Designing a minibinder against a Photobacterium DUF2835 protein

A protein surface that mixes oily and polar groups is awkward to cover. Burying its leucines and aromatic rings is rewarding, but every hydroxyl, charge or backbone group cut off from water needs a new partner. The site considered here, on a DUF2835 domain-containing protein from Photobacterium, posed that problem for a helical minibinder of 94 residues.

The target sequence: MRSFTFTINISYTLFLQHYSGATSSVVVLTDTGLKLQLPAVRLRGFLTHAGITGKFRVIVNSDNKFEAIERL

The starting binder: SPMIDYLRKKAQEFKDWAAANPDAPSKEAIARHLAVHKEMVQELARLQAEGGGEAAVKIKQVKQLMKDHLDVPFEFLDRAKEKAKARNKRGNNQ

Predicted structure:
């Protein structure tokens, strides 16, 4: 299991555009400089009228599959 | 409040449009949704600047409208994805 932290500030409009796109994903920059592609559906629960803002932790398994995400 | 009644009507108009146009392009559905969303955000900001007890009641009402409005485009988008997956599978796993 590996974990990464990232800060995101994505607008409501931009999130809907990513959600509707072919990959249905959002690319985030982790605090260690790694770019990580996350399934947009996993971020949907954090969406408000103001978009998604805050600091998060994502956990991936040994196969680099998404396991969990939490707001910090 | 006349503005809250207006916003409720606009949200219902989008919901009715989405039900009537399930095959519309996702870009159009998003654009129609966002037009209503922007008006709700503008009214929320106006009420927050106004302040006071009467504004606080209206803020709760607008926030509830925004919450209810938020889910509608995702239902549309998720259904569109499922229809596309079903069409791409020629054989059935039965």
């Amino acid at each position: 299991m590996r974990s990464f932290t990232f800060t995101i500030n994505i607008s409501y409009t931009l999130f809907l555009q990513h959600y509707s796109g072919a990959t249905s994903s959002v690319v985030v920059l982790t605090d260690t400089g790694l770019k990580l592609q996350l399934p947009a559906v996993r971020l949907r629960g954090f969406l408000t009228h103001a978009g998604i803002t805050g600091k998060f932790r994502v956990i991936v398994n040994s196969d680099n599959k998404f396991e969990a995400i939490e707001r910090l | 409040s006349p503005m809250i009644d207006y916003l409720r009507k606009k949200a219902q108009e989008f919901k009715d449009w989405a039900a009537a146009n399930p095959d519309a392009p996702s870009k159009e559905a998003i654009a129609r949704h966002l037009a209503v969303h922007k008006e709700m955000v503008q009214e929320l900001a106006r009420l927050q600047a106004e302040g006071g007890g009467e504004a606080a009641v209206k803020i709760k009402q607008v926030k509830q409208l925004m919450k209810d409005h938020l889910d509608v485009p995702f239902e549309f988008l998720d259904r569109a994805k499922e229809k596309a997956k079903a069409r791409n599978k020629r054989g059935n796993n039965q």

A script chose the mutations and made each mutant from the running best. All structures and changes in binding were computed, and none was measured.

The first mutant carried F74E, in the binder's third helix, where the phenylalanine had nestled among target residues F15, L16, Y19, R44 and L47. According to the structural model, F74E greatly decreased binding. No reliable bound arrangement emerged, probably because a carboxylate is costly to bury in such a greasy pocket, even beside an arginine.

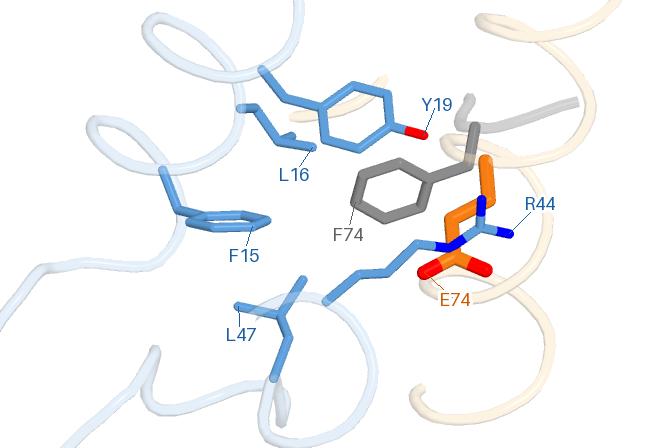
F74E laid onto the earlier pose, with the old side chain gray, the new one orange, and target residues F15, L16, Y19, R44 and L47 blue. Throughout, dashed lines are the polar contacts of just the one model drawn; the description keeps to bonds found in a majority of the models.

F74M replaced the same pocket-bound ring with a flexible hydrophobic chain. Next to the running best, this mutant was predicted to bind worse. Methionine still reached the target's L16, R44 and L47 but missed F15 and Y19, suggesting that the pocket rewarded aromatic shape as well as greasiness.

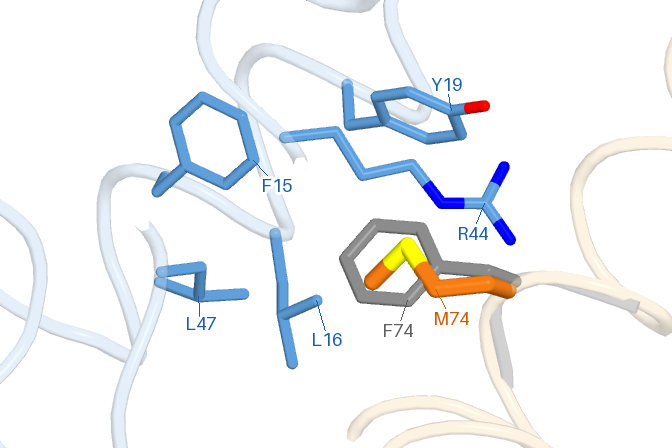
F74M among target residues F15, L16, Y19, R44 and L47.

D78W changed an aspartate one turn farther along, which had leaned on the target's Y19, hydrogen-bonded to it and formed a salt bridge with R44. In the prediction, D78W seemed highly unfavorable to binding. The binder could not be placed with confidence, perhaps because tryptophan removed the charge pairing while adding considerable bulk.

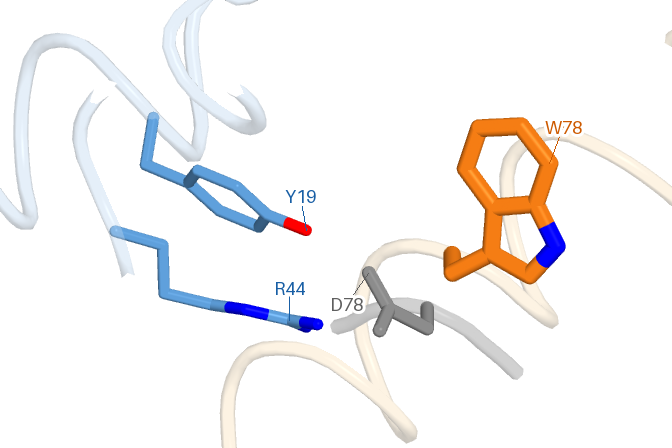
D78W beside target residues Y19 and R44.

L34H, F74I and L77V came together. Besides F74 in its pocket, these changed L34, which had touched the target's Y12, T13 and L16 from the second helix, and L77, which had met its Y19 and S20 from the third. In their presence, predicted binding appeared sharply diminished. No convincing complex formed. Thinner hydrophobic coverage was a plausible cause, though no single mutation could be blamed.

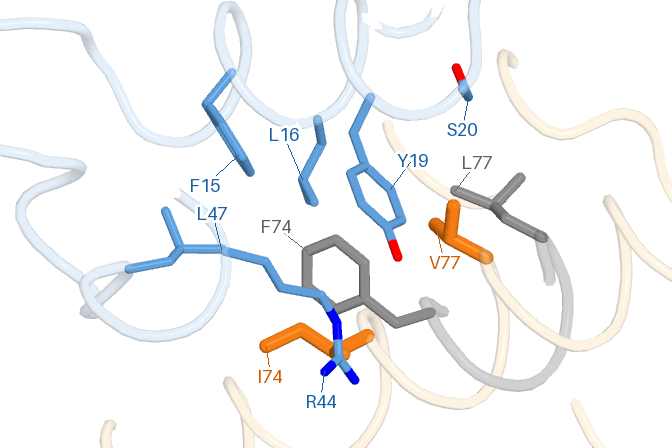
F74I and L77V with target residues F15, L16, Y19, S20, R44 and L47.

The next mutant combined L34T, H37V and F74Q. It altered two of those hydrophobic residues along with the binder's H37, which had lain against the target's Y12 and H49 and hydrogen-bonded to the H49 backbone. Per the model, binding moved steeply downward. The docking was uncertain, but polar groups at greasy positions and a valine side chain unable to hydrogen-bond could each have contributed.

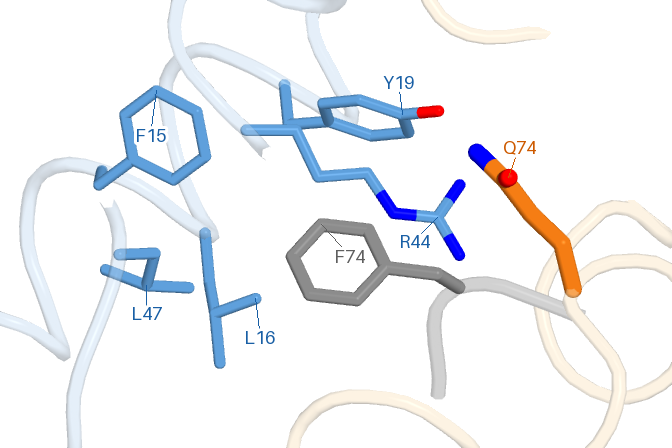
F74Q laid onto the earlier pose, among target residues F15, L16, Y19, R44 and L47.

H37Q, M66T and D78I followed. The binder's H37 and M66 had both touched the target's H49, while D78 had engaged its Y19 and R44. According to the structural model, the trio decreased binding severely. With no trustworthy pose to inspect, the causes could not be separated, but keeping F74 was apparently not enough.

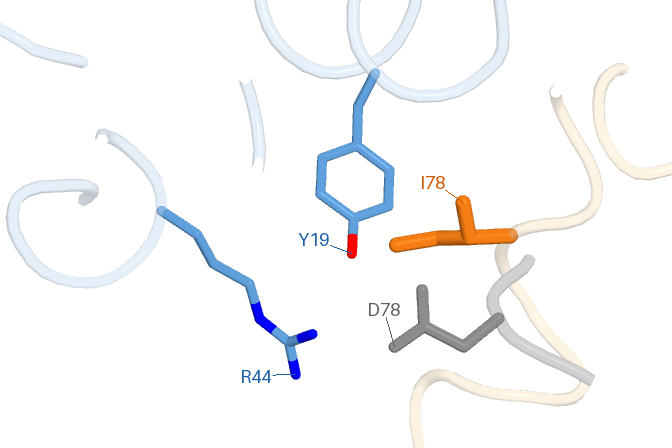
D78I laid onto the earlier pose, beside target residues Y19 and R44.

Q48E added a negative charge at a second-helix position with no lasting target contact. Next to the running best, still the starting design, this mutant was predicted to bind better, and it was carried forward. Glutamate made no lasting contact either, so the contacts did not explain the gain.

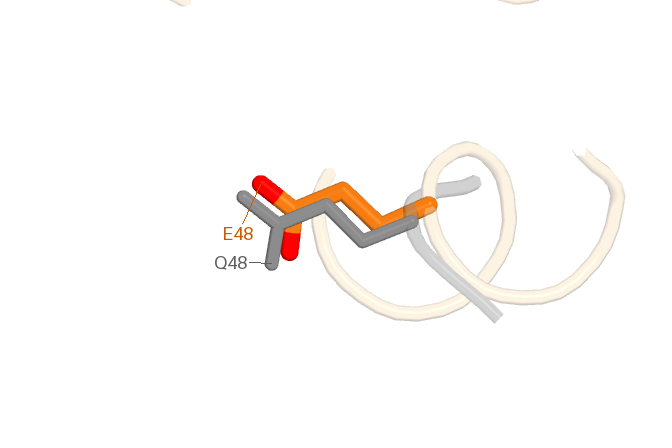
Q48E, with no target residue near enough to draw.

A35K, E48Q and L70Q were then made together, with E48Q undoing the previous change. Binder positions 35 and 48 had made no steady contact, whereas L70, in the third helix, had rested on the target's Y12, L47 and T48. Placed in the running best, the combination seemed favorable to modelled binding, and all three were kept. Q70 still touched Y12 and L47 and added a hydrogen bond to the L47 backbone, a possible source of the gain.

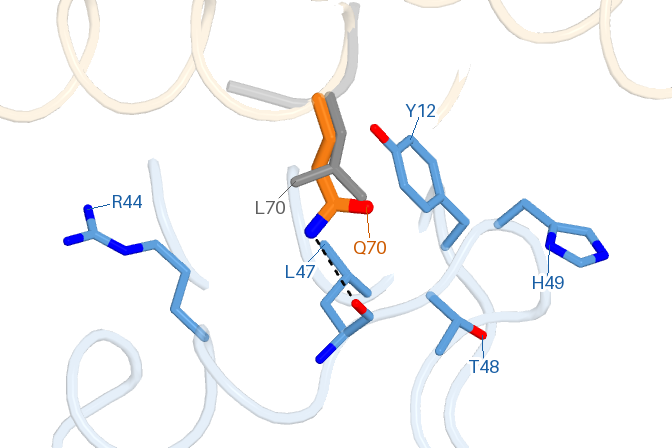
L70Q near target residues Y12, R44, L47, T48 and H49.

Q70L reverted only that glutamine, the partner of the target's L47 backbone. With leucine present, computed binding appeared greatly diminished. Leucine regained the contact with the target's T48 but gave up the hydrogen bond. This isolated the value of Q70, whose amide probably satisfied a backbone group that leucine could only cover.

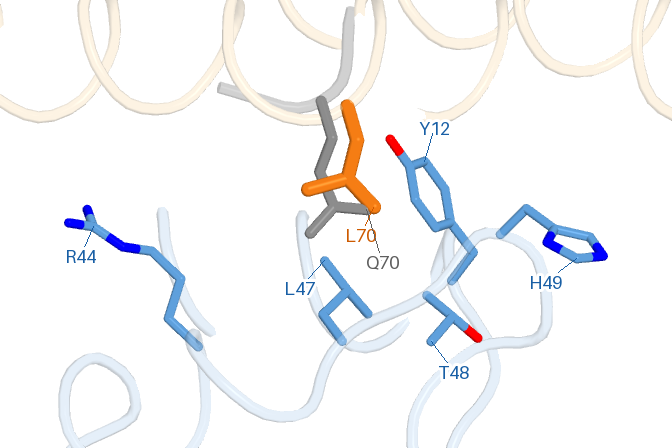
Q70L near target residues Y12, R44, L47, T48 and H49.

Another mutant carried H33I, Q70H and K81H. The original side chains had hydrogen-bonded to the target's Y12, L47 backbone and S24, respectively, and K81 had also leaned on its Y19. Per the model, binding moved downward. I33 touched the target's L16 instead, H81 only grazed its S20, G21 and A22, and the binder's L77 slipped off S20. H70 bonded to the backbones of target residues R44 and L47, so the damage may have come from the other positions, though none was tested separately.

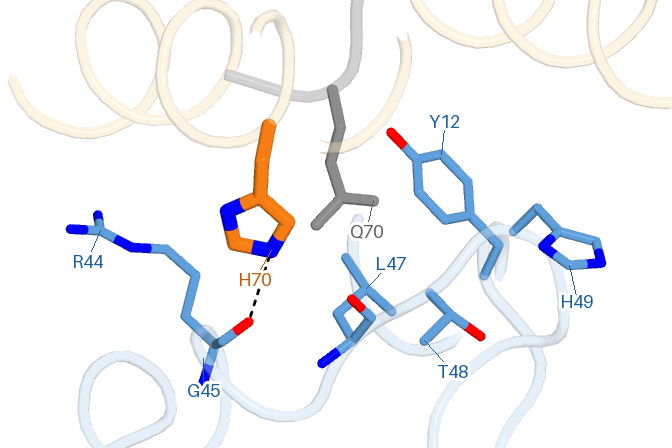
Q70H with target residues including Y12, R44 and L47.

K89A trimmed a lysine late in the third helix that had no persistent contact with the target. According to the structural model, it left binding essentially unaffected. Alanine made no such contact either, as suited a position outside the interface, and the mutation was not kept.

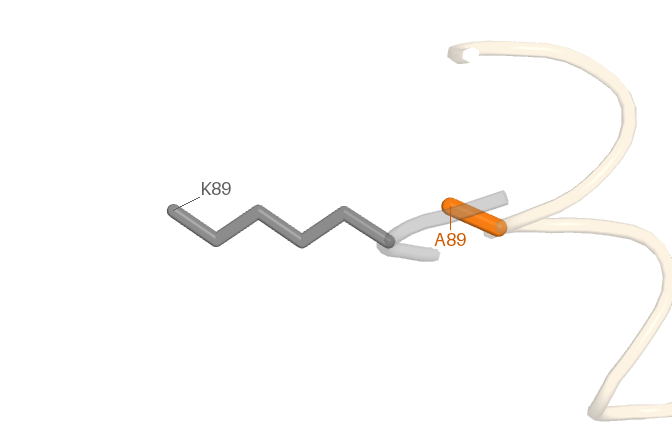
K89A, with no target residue close enough to show.

D78Y put a phenol ring in place of the aspartate that had paired with the target's Y19 and R44. Compared with the running best, the mutant was expected to bind worse. Tyrosine found no steady partner, and the binder's K81 stopped leaning on Y19. As with tryptophan, a large neutral ring seemed a poor substitute for a compact negative charge.

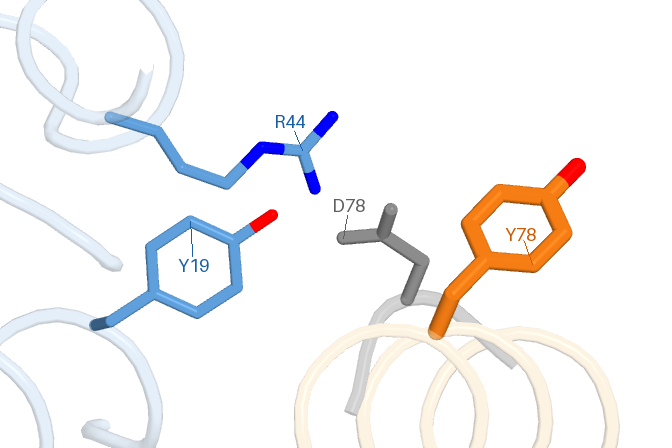
D78Y beside target residues Y19 and R44.

F74R exchanged the ring seated among the target's F15, L16, Y19, R44 and L47 for arginine. In the running best, it seemed strongly unfavorable to predicted binding. The model settled on no dependable complex. Both charges had now fared badly here, consistent with a pocket that preferred a nonpolar occupant.

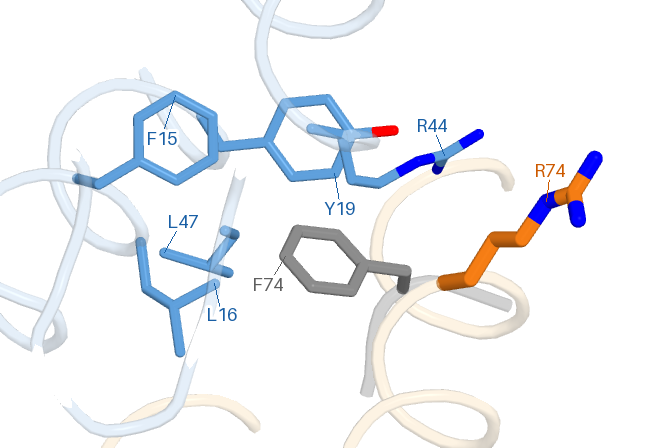
F74R among target residues F15, L16, Y19, R44 and L47.

P73L changed the neighboring third-helix proline, which had made no regular contact with the target. In the presence of P73L, modelled binding appeared enhanced, and the mutant became the running best. L73 settled against the target's L16, although the binder's Q70 lost its contact with Y12. Extra hydrophobic burial probably helped, and removing proline may also have steadied the helix.

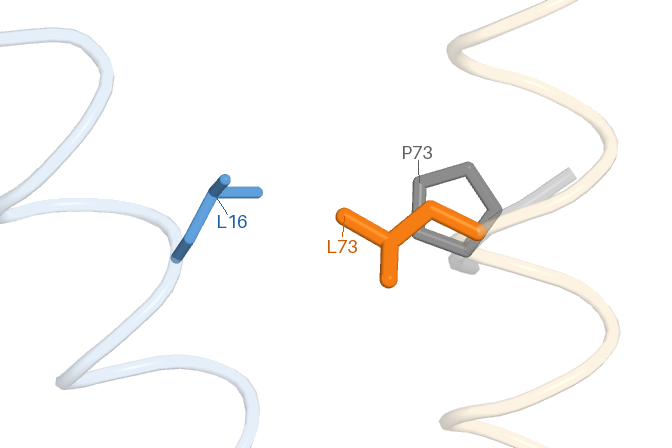
P73L beside target residue L16.

I30A shortened a second-helix isoleucine that had also touched the target's L16. Per the model, binding moved downward relative to the running best. Alanine held no steady contact, presumably because a methyl group was too short to cover that leucine.

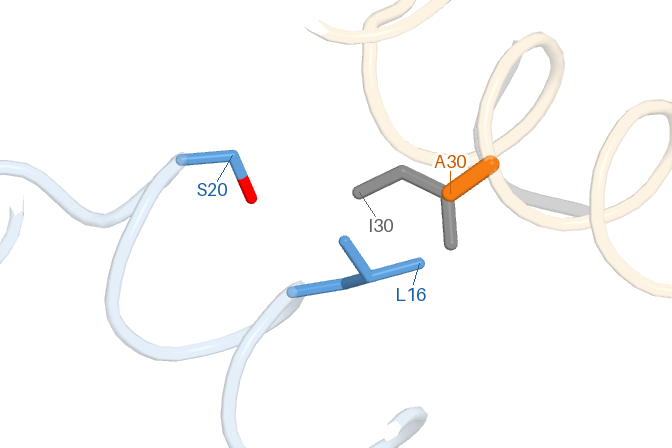
I30A near target residues L16 and S20.

H37N replaced the histidine that had bridged the target's Y12 and H49 and bonded to the H49 backbone. According to the structural model, H37N decreased binding. Asparagine kept the Y12 contact but lost both interactions with H49, suggesting that a polar group here also needed sufficient reach.

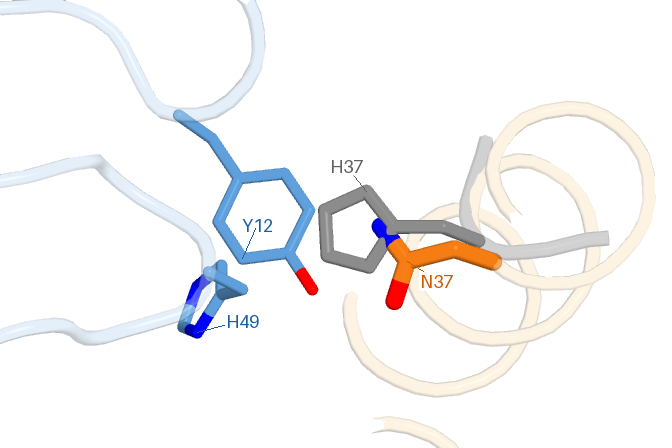
H37N beside target residues Y12 and H49.

The best design overall carried A35K, L70Q and P73L. It had a confidently modelled interface and was predicted to bind far better than the start, although A35K never showed a benefit of its own.

The final sequence: SPMIDYLRKKAQEFKDWAAANPDAPSKEAIARHLKVHKEMVQELARLQAEGGGEAAVKIKQVKQLMKDHQDVLFEFLDRAKEKAKARNKRGNNQ

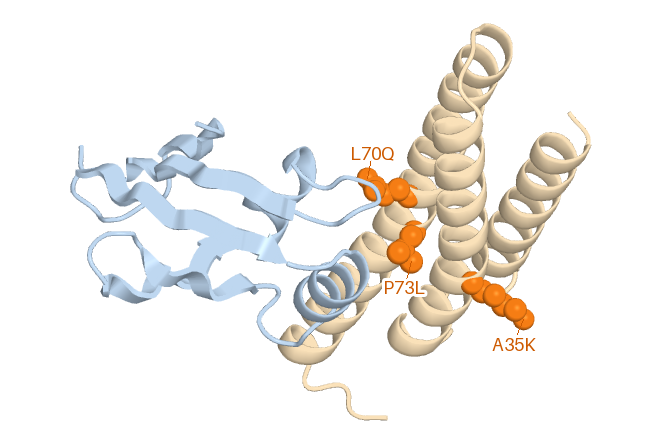
The final complex, with the target pale blue, the binder pale orange, and side chains that differ from the start as orange spheres.

Taken together, the predictions favored a hydrophobic center with well-placed polar partners around it. The center was the binder's F74, an aromatic ring in the pocket lined by the target's F15, L16, Y19, R44 and L47. Sizable aliphatic side chains at binder positions 30, 34 and 73 covered the target's L16, and another at 77 lay on its Y19.

Among polar residues, the predictions favored aspartate at binder position 78, facing the target's Y19 and R44, and histidine at 37, reaching its H49 backbone. They also preferred glutamine to leucine at 70, although its backbone hydrogen bond was not among the final model's steady contacts. The changes to avoid, by the same predictions, were a charge or loss of the ring at 74, a bulky aromatic at 78, and shorter side chains at 30 and 37.